Scientist: The target is a bacterial ubiquitin-like domain-containing protein: MENDNGKEKADKDDNKIELEFVTTGGDLTDTFPENQPLHALKRQVMQRLGLDPSQADQFTVLRDGVELDESKKLSELGLTAGTVLFIERREVVKV

The starting binder is a nanobody: EVQLVESGGGLVQAGGSLRLSCVASGIIISGHVLAWYRQPPGNERDWVATIYKERTFYADSVKGRFTVSRDNAKNTLYLQMNSLEPEDTATYYCWDRRSQIWGQGTLVTVSS

Predicted structure:
Amino acid sequence: MENDNGKEKADKDDNKIELEFVTTGGDLTDTFPENQPLHALKRQVMQRLGLDPSQADQFTVLRDGVELDESKKLSELGLTAGTVLFIERREVVKV
Amino acid sequence: EVQLVESGGGLVQAGGSLRLSCVASGIIISGHVLAWYRQPPGNERDWVATIYKERTFYADSVKGRFTVSRDNAKNTLYLQMNSLEPEDTATYYCWDRRSQIWGQGTLVTVSS
């Protein structure tokens, strides 16, 4: 029986977004929880692709060449499914 | 040894067009992440455009005016620049992400 009359209740495991991360260690396409901060996902992606996650502060995450705020959750960044994010060393992207 | 060599820069009137080329040697650029950057006089190097597989990405300041492309058979990256403005004056560099190599740059001057 309903108690919300068509309301959709999402939980942590159901709220994921497909993203492609492109790094010097390779590419990774997967679904990621929207409620996780980007800096945590950066470290996870780096580790999965053979980059040293202890060096994560030397890397930034770019969308369309623009650095994203890594303290934000994915849900707060305005991303769409299939968005390509680059993980680059900061000295390359310095303005 | 890996080399990237830009060409096609020059002096052009505002509203004009140029096509830049970046010829690669020592690598085969198919499948690489390739980018154009530019450095205006007295300023830091700014990102312009990136090509990855069939996808292209542009800085907001050049969207609709610039087109990045490549010809894998010629091992060459291109930047077609239309509707040029004086603010586009810069040295343009191509960059290959995998090798981390920059070209020497080609100067574009847009006069009003």

Where do they meet?

Colleague: Mostly along the target's strands, where nonpolar V22, V84 and F86 lie among acidic E20, D27 and E88. Numbering runs sequentially along each chain, without an antibody scheme. Binder V33 in CDR1 and F57 in CDR2 rest against target F86, binder Y52 in CDR2 hydrogen-bonds to target E20 and D27, and binder R97 in CDR3 reaches target E88. The structures are computed rather than measured, so every effect on binding is a prediction.

Scientist: What is your verdict on R97T in the binder: a help, a hindrance, or neither?

Colleague: A predicted hindrance. Arginine forms a salt bridge with target E88 and hydrogen-bonds to the target backbone at V22, T23 and I87. Threonine is probably too short to replace those contacts, though this candidate has no reliable pose to inspect. The starting design remains the incumbent, the best so far.

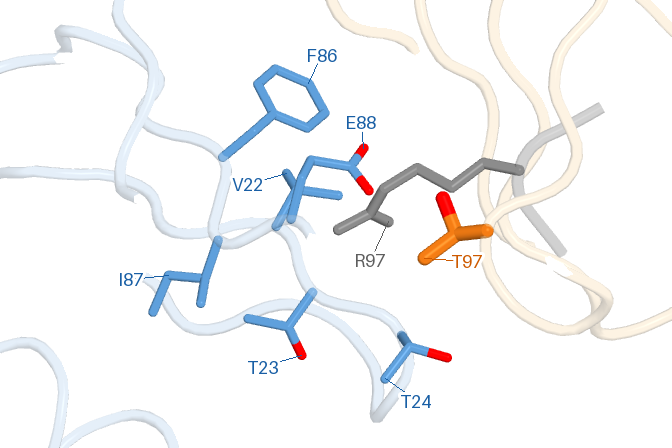
R97T beside target V22, T23, I87 and E88, with the old side chain gray, the new one orange and target residues blue. Throughout, dashed lines are the polar contacts of just the one model drawn; the text follows the consensus of the predictions, so the two can differ.

Scientist: Is the candidate with Y52F and R97S worth synthesizing for tighter binding?

Colleague: No, it is predicted to bind far worse. Phenylalanine lacks the hydroxyl that tyrosine offers target E20 and D27, and serine lacks arginine's reach toward target E88. Either loss could matter, but the edits come together and the pose is uncertain.

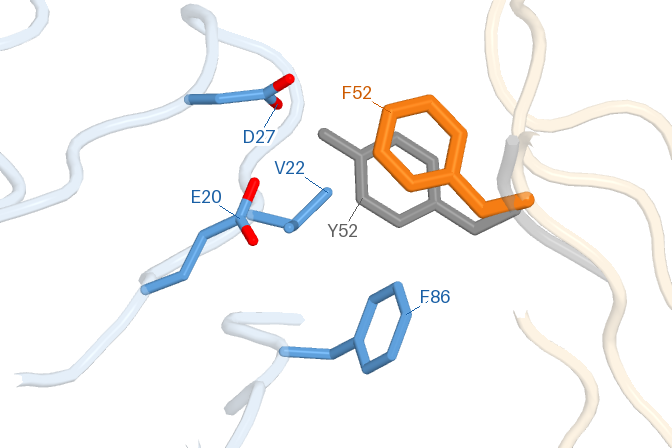
Y52F laid onto the earlier pose, near target E20, V22, D27 and F86.

Scientist: True or false: relative to the incumbent, K53R would favor binding.

Colleague: False; it is expected to disfavor binding. Binder K53, in CDR2, only grazes target E20 and D27. Arginine keeps the positive charge beside those acids, yet the candidate cannot be placed with confidence. The contacts don't explain the decline.

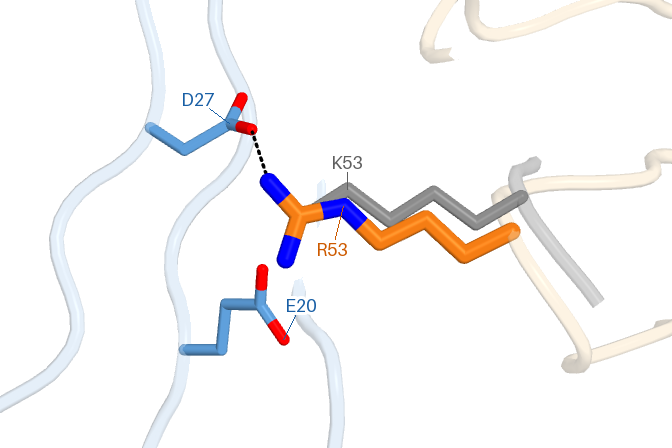
K53R with target E20 and D27.

Scientist: Is V33I likely to strengthen binding?

Colleague: No, modelled binding weakens sharply. Valine sits against the ring of target F86, and isoleucine adds just one carbon. There may be no room for extra bulk, although without a dependable pose that remains an inference.

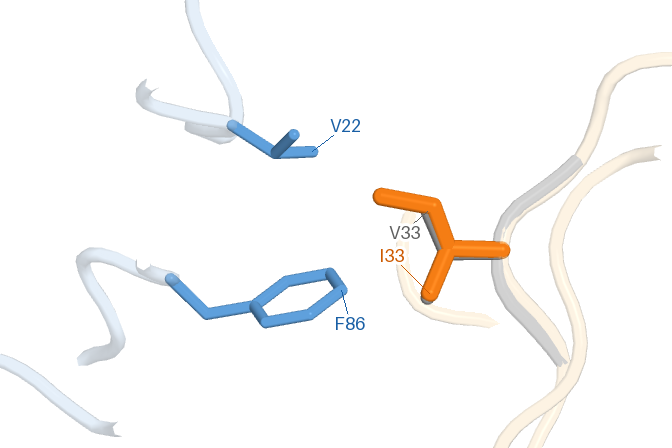
V33I superimposed on the earlier pose, beside target V22 and F86.

Scientist: Does V33A make the binder stick better?

Colleague: No, predicted binding stays roughly where it was. Alanine only brushes target V22 and F86, and binder R97 loses its hydrogen bond to the target T23 backbone. However, binder T50 and R97 now touch target F86, and binder W95 meets target E88, which may compensate. The incumbent keeps valine.

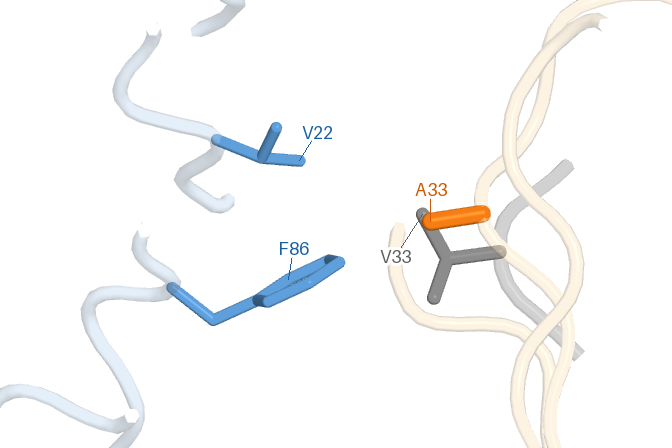
V33A next to target V22 and F86.

Scientist: Is K53N a help, a hindrance, or neither?

Colleague: A large hindrance in the prediction. Asparagine is shorter and removes a positive charge near target E20 and D27, and no trustworthy pose emerges. Lysine may matter more than its faint contacts suggest, but charge cannot be the whole reason, since arginine also does worse in this design.

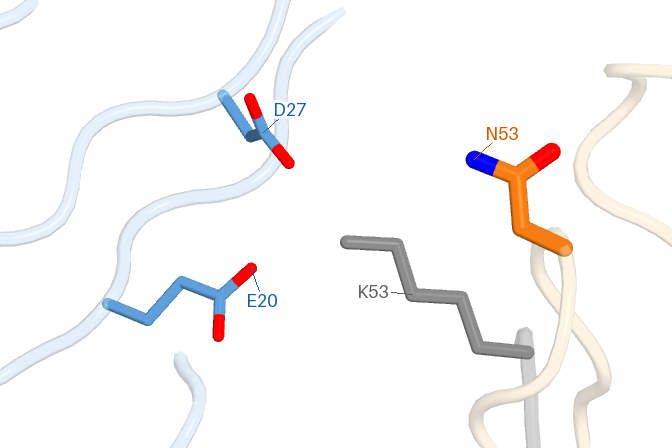
K53N near target E20 and D27.

Scientist: Would F57E with R97Q be worth making for tighter binding?

Colleague: No, expect much weaker binding. Binder F57 covers target V84 and F86, a nonpolar patch where burying glutamate should be costly. Glutamine at binder 97 also gives up the salt bridge to target E88. The pose is unresolved, and neither edit can be blamed alone.

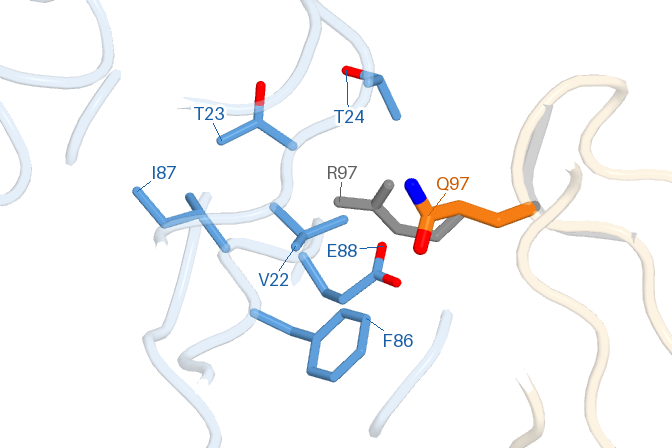
R97Q laid onto the earlier pose, with target V22, T23, I87 and E88.

Scientist: True or false: R97F would favor binding over the incumbent.

Colleague: True, according to the prediction. Arginine's salt bridge and hydrogen bonds go, but the ring keeps contact with target V22, T23, T24 and E88 and adds F86. Nearby, binder R98 gains a salt bridge to target D27, and binder Q100 meets target T24. This suggests nonpolar packing can more than replace the polar contacts at 97. This candidate becomes the incumbent.

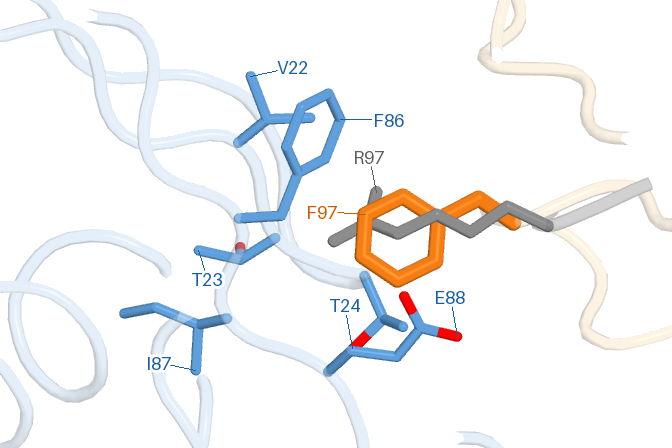
R97F among target V22, T23, T24, F86 and E88.

Scientist: With F97 in place, is K53R likely to strengthen binding?

Colleague: No, it is predicted to be neutral. Binder K53 now has a salt bridge to target E20, and arginine extends the pairing to target D27 without evident benefit. Lysine stays. The same edit hurts the starting design, so its effect seems to depend on the surrounding interface.

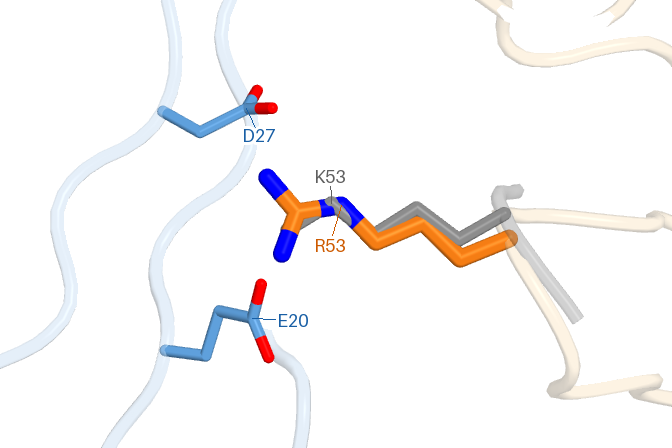
K53R alongside target E20 and D27.

Scientist: In your view, does W95Q make the binder hold on better?

Colleague: No, computed binding is about the same. Binder W95, in CDR3, leans on V92 in a target helix, whereas glutamine finds no lasting contact. Binder R98 gains contacts with target T24 and G26, perhaps offsetting the loss. Tryptophan looks dispensable here, but the incumbent retains it.

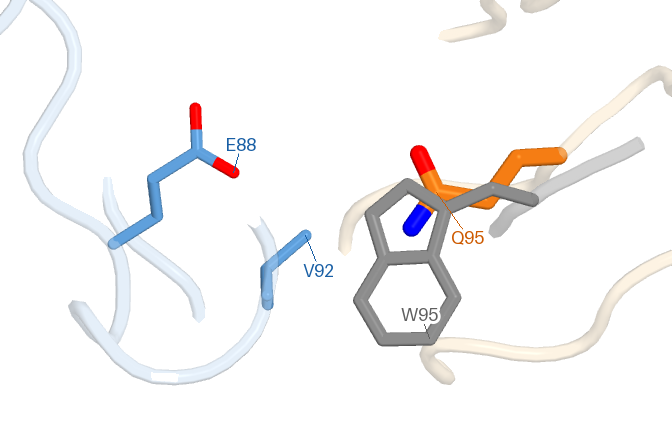
W95Q with target E88 and V92.

Scientist: What is your verdict on S30E and V33P together: help, hindrance, or neither?

Colleague: A predicted help. Both lie in CDR1. Proline keeps valine's contact with target F86 and adds target V22, while binder 30 has no persistent target contact as serine or glutamate. Proline's compact ring may fit well and stiffen the loop, but nothing separates its effect from glutamate's. Both edits enter the incumbent.

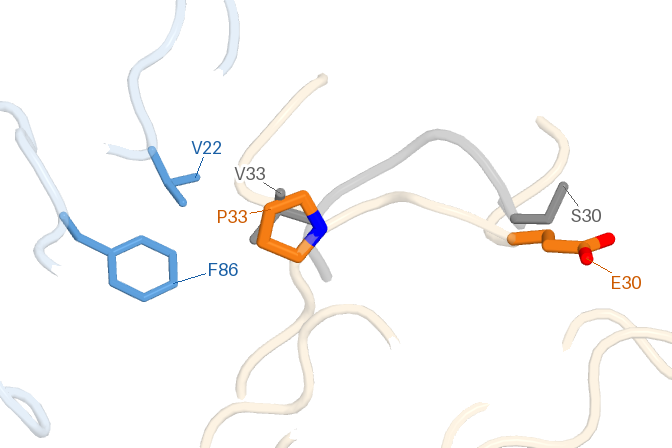
The V33P and S30E candidate, with target V22 and F86.

Scientist: Is Y52A worth synthesizing if I want tighter binding?

Colleague: No, its predicted binding is far worse. Tyrosine hydrogen-bonds to target E20 and D27 while lying against target V22 and V84, a good match for a partly acidic, partly nonpolar surface. Alanine sustains none of this. Binder F97 also loses target V22, T23 and T24, so Y52 may help hold CDR3 in place.

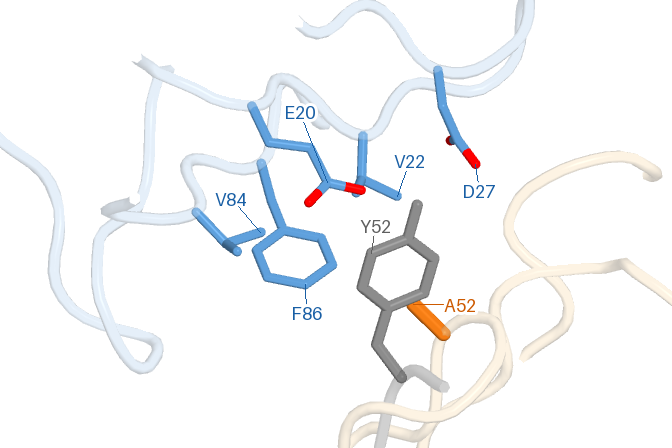
Y52A amid target E20, V22, D27 and V84.

Scientist: True or false: relative to the incumbent, F97L would favor binding.

Colleague: True, and the predicted gain is large. Leucine touches target T23, F86 and E88, giving up the ring's contacts with V22 and T24, while binder R98 gains a hydrogen bond from its backbone to target T24. Binder P33 loses target F86, and binder R55 loses its hydrogen bond to the target G82 backbone. Despite these losses, the smaller side chain may let CDR3 settle better against the target. This is the new incumbent.

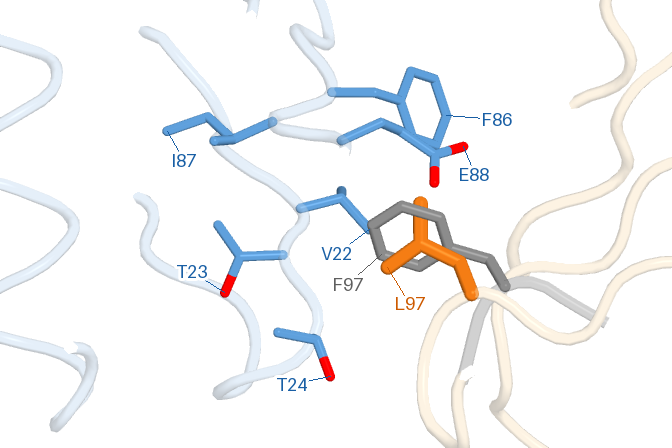
F97L beside target V22, T23, T24, F86 and E88.

Scientist: Is L97W likely to tighten binding?

Colleague: No, it is expected to weaken it greatly. Tryptophan adds target V22 and I87 to leucine's contacts, and binder R55 regains its bond to target G82. But binder R98 loses its hydrogen bonds to target T23 and T24, and binder Y37 leaves target V92. The bulky ring plausibly gains its own contacts at its neighbors' expense. Leucine stays.

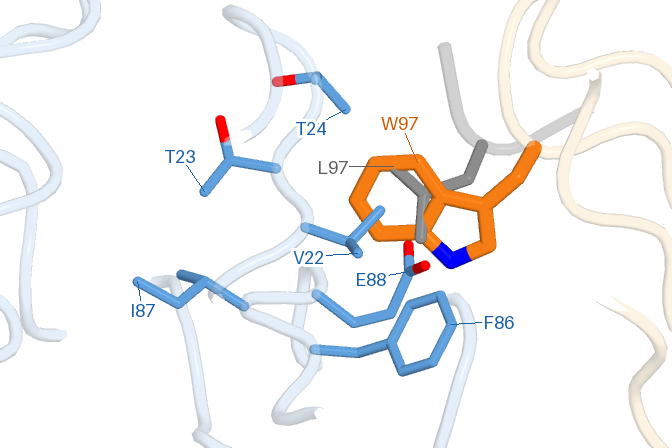
L97W among target V22, T23, F86, I87 and E88.

Scientist: Does F57Y make the binder stick better?

Colleague: No, modelled binding hardly moves. The ring stays against target F86 and trades target V84 for D64, while binder R45 gains a hydrogen bond to the target V92 backbone. Either aromatic residue seems acceptable, and the incumbent keeps phenylalanine.

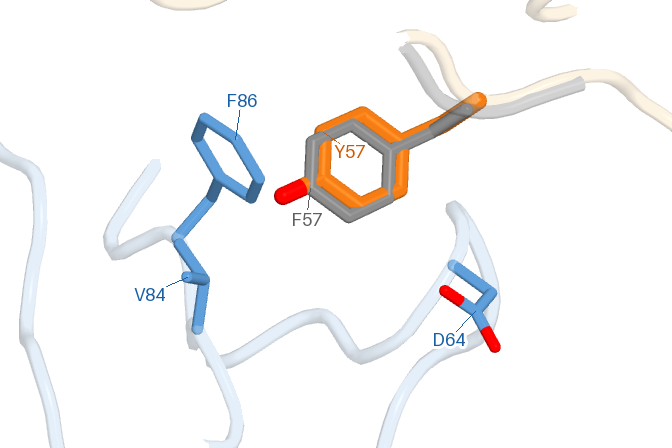
F57Y near target D64, V84 and F86.

Scientist: Are Y52R and R55L together a help, a hindrance, or neither?

Colleague: A major hindrance to predicted binding. Binder Y52 spans target E20, D27, V22, V84 and F86, and its CDR2 neighbor R55 touches target V84. Arginine might suit the acids and leucine the valine, yet no convincing pose results. Losing tyrosine is a plausible cause, given Y52A, but R55L may contribute.

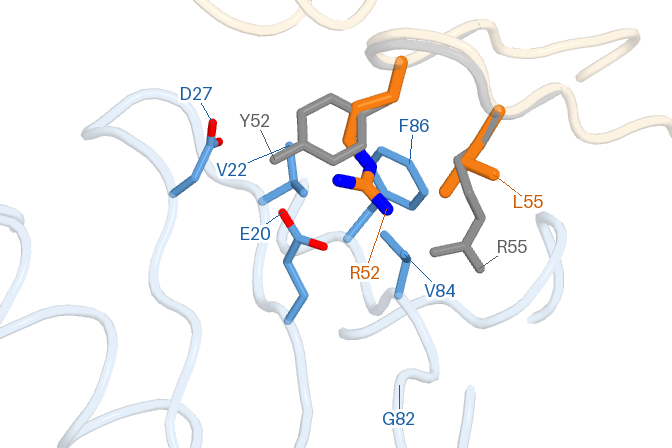
Y52R and R55L laid onto the earlier pose, with target E20, D27, G82 and V84.

Scientist: Is a candidate with P33V and F57R worth synthesizing for tighter binding?

Colleague: No, it is computed to bind much worse. It removes the proline touching target V22 and replaces the ring over target V84 and F86 with a charge. That patch probably disfavors charge, as the F57E candidate also suggests, but neither candidate isolates the edit or has a reliable pose. The incumbent stands.

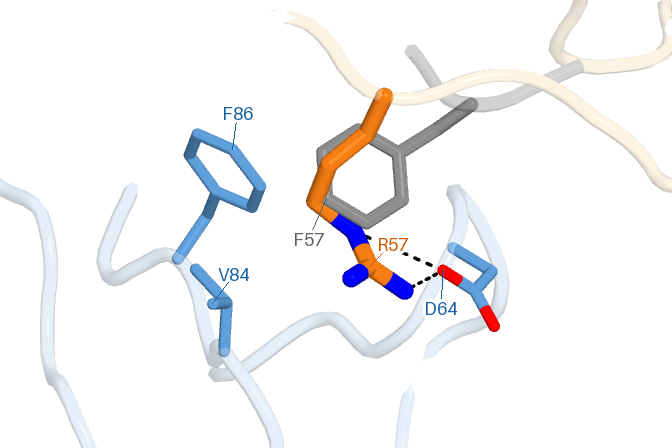
F57R beside target D64, V84 and F86.

Scientist: Which design is best overall?

Colleague: The one carrying S30E, V33P and R97L. It has a confidently modelled interface and is predicted to bind far better than the start. Its sequence is: EVQLVESGGGLVQAGGSLRLSCVASGIIIEGHPLAWYRQPPGNERDWVATIYKERTFYADSVKGRFTVSRDNAKNTLYLQMNSLEPEDTATYYCWDLRSQIWGQGTLVTVSS

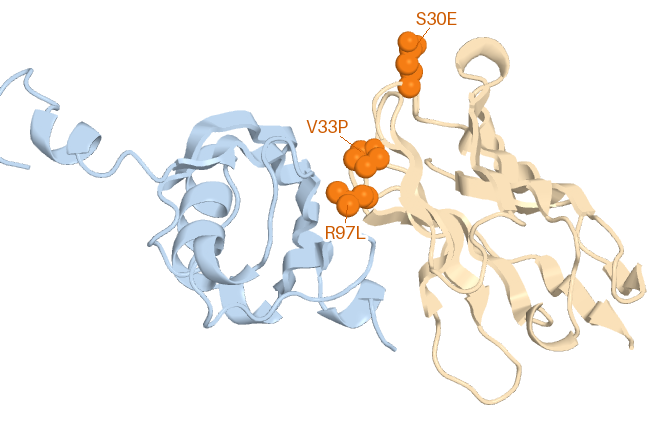
The whole final complex, with the target pale blue, the binder pale orange and side chains changed from the start as orange spheres.

Scientist: What does this target want from a binder?

Colleague: The predictions favor well-fitted nonpolar side chains over target V22, V84 and F86, with polar partners for the nearby acids. At binder 97 they prefer leucine, then phenylalanine, over arginine. They favor tyrosine at 52 for its hydrogen bonds and ring, an aromatic residue at 57, and a compact one at 33, where proline's benefit is seen only alongside E30. Around that core, binder K53 pairs with target E20, and binder R98 engages target T23, T24 and D27.

They disfavor threonine or tryptophan at binder 97, isoleucine at 33, asparagine at 53, loss of Y52 and, less certainly, a charge at 57. Extra contacts alone do not ensure better predicted binding; a side chain appears to do best when it also leaves its neighbors room to make theirs.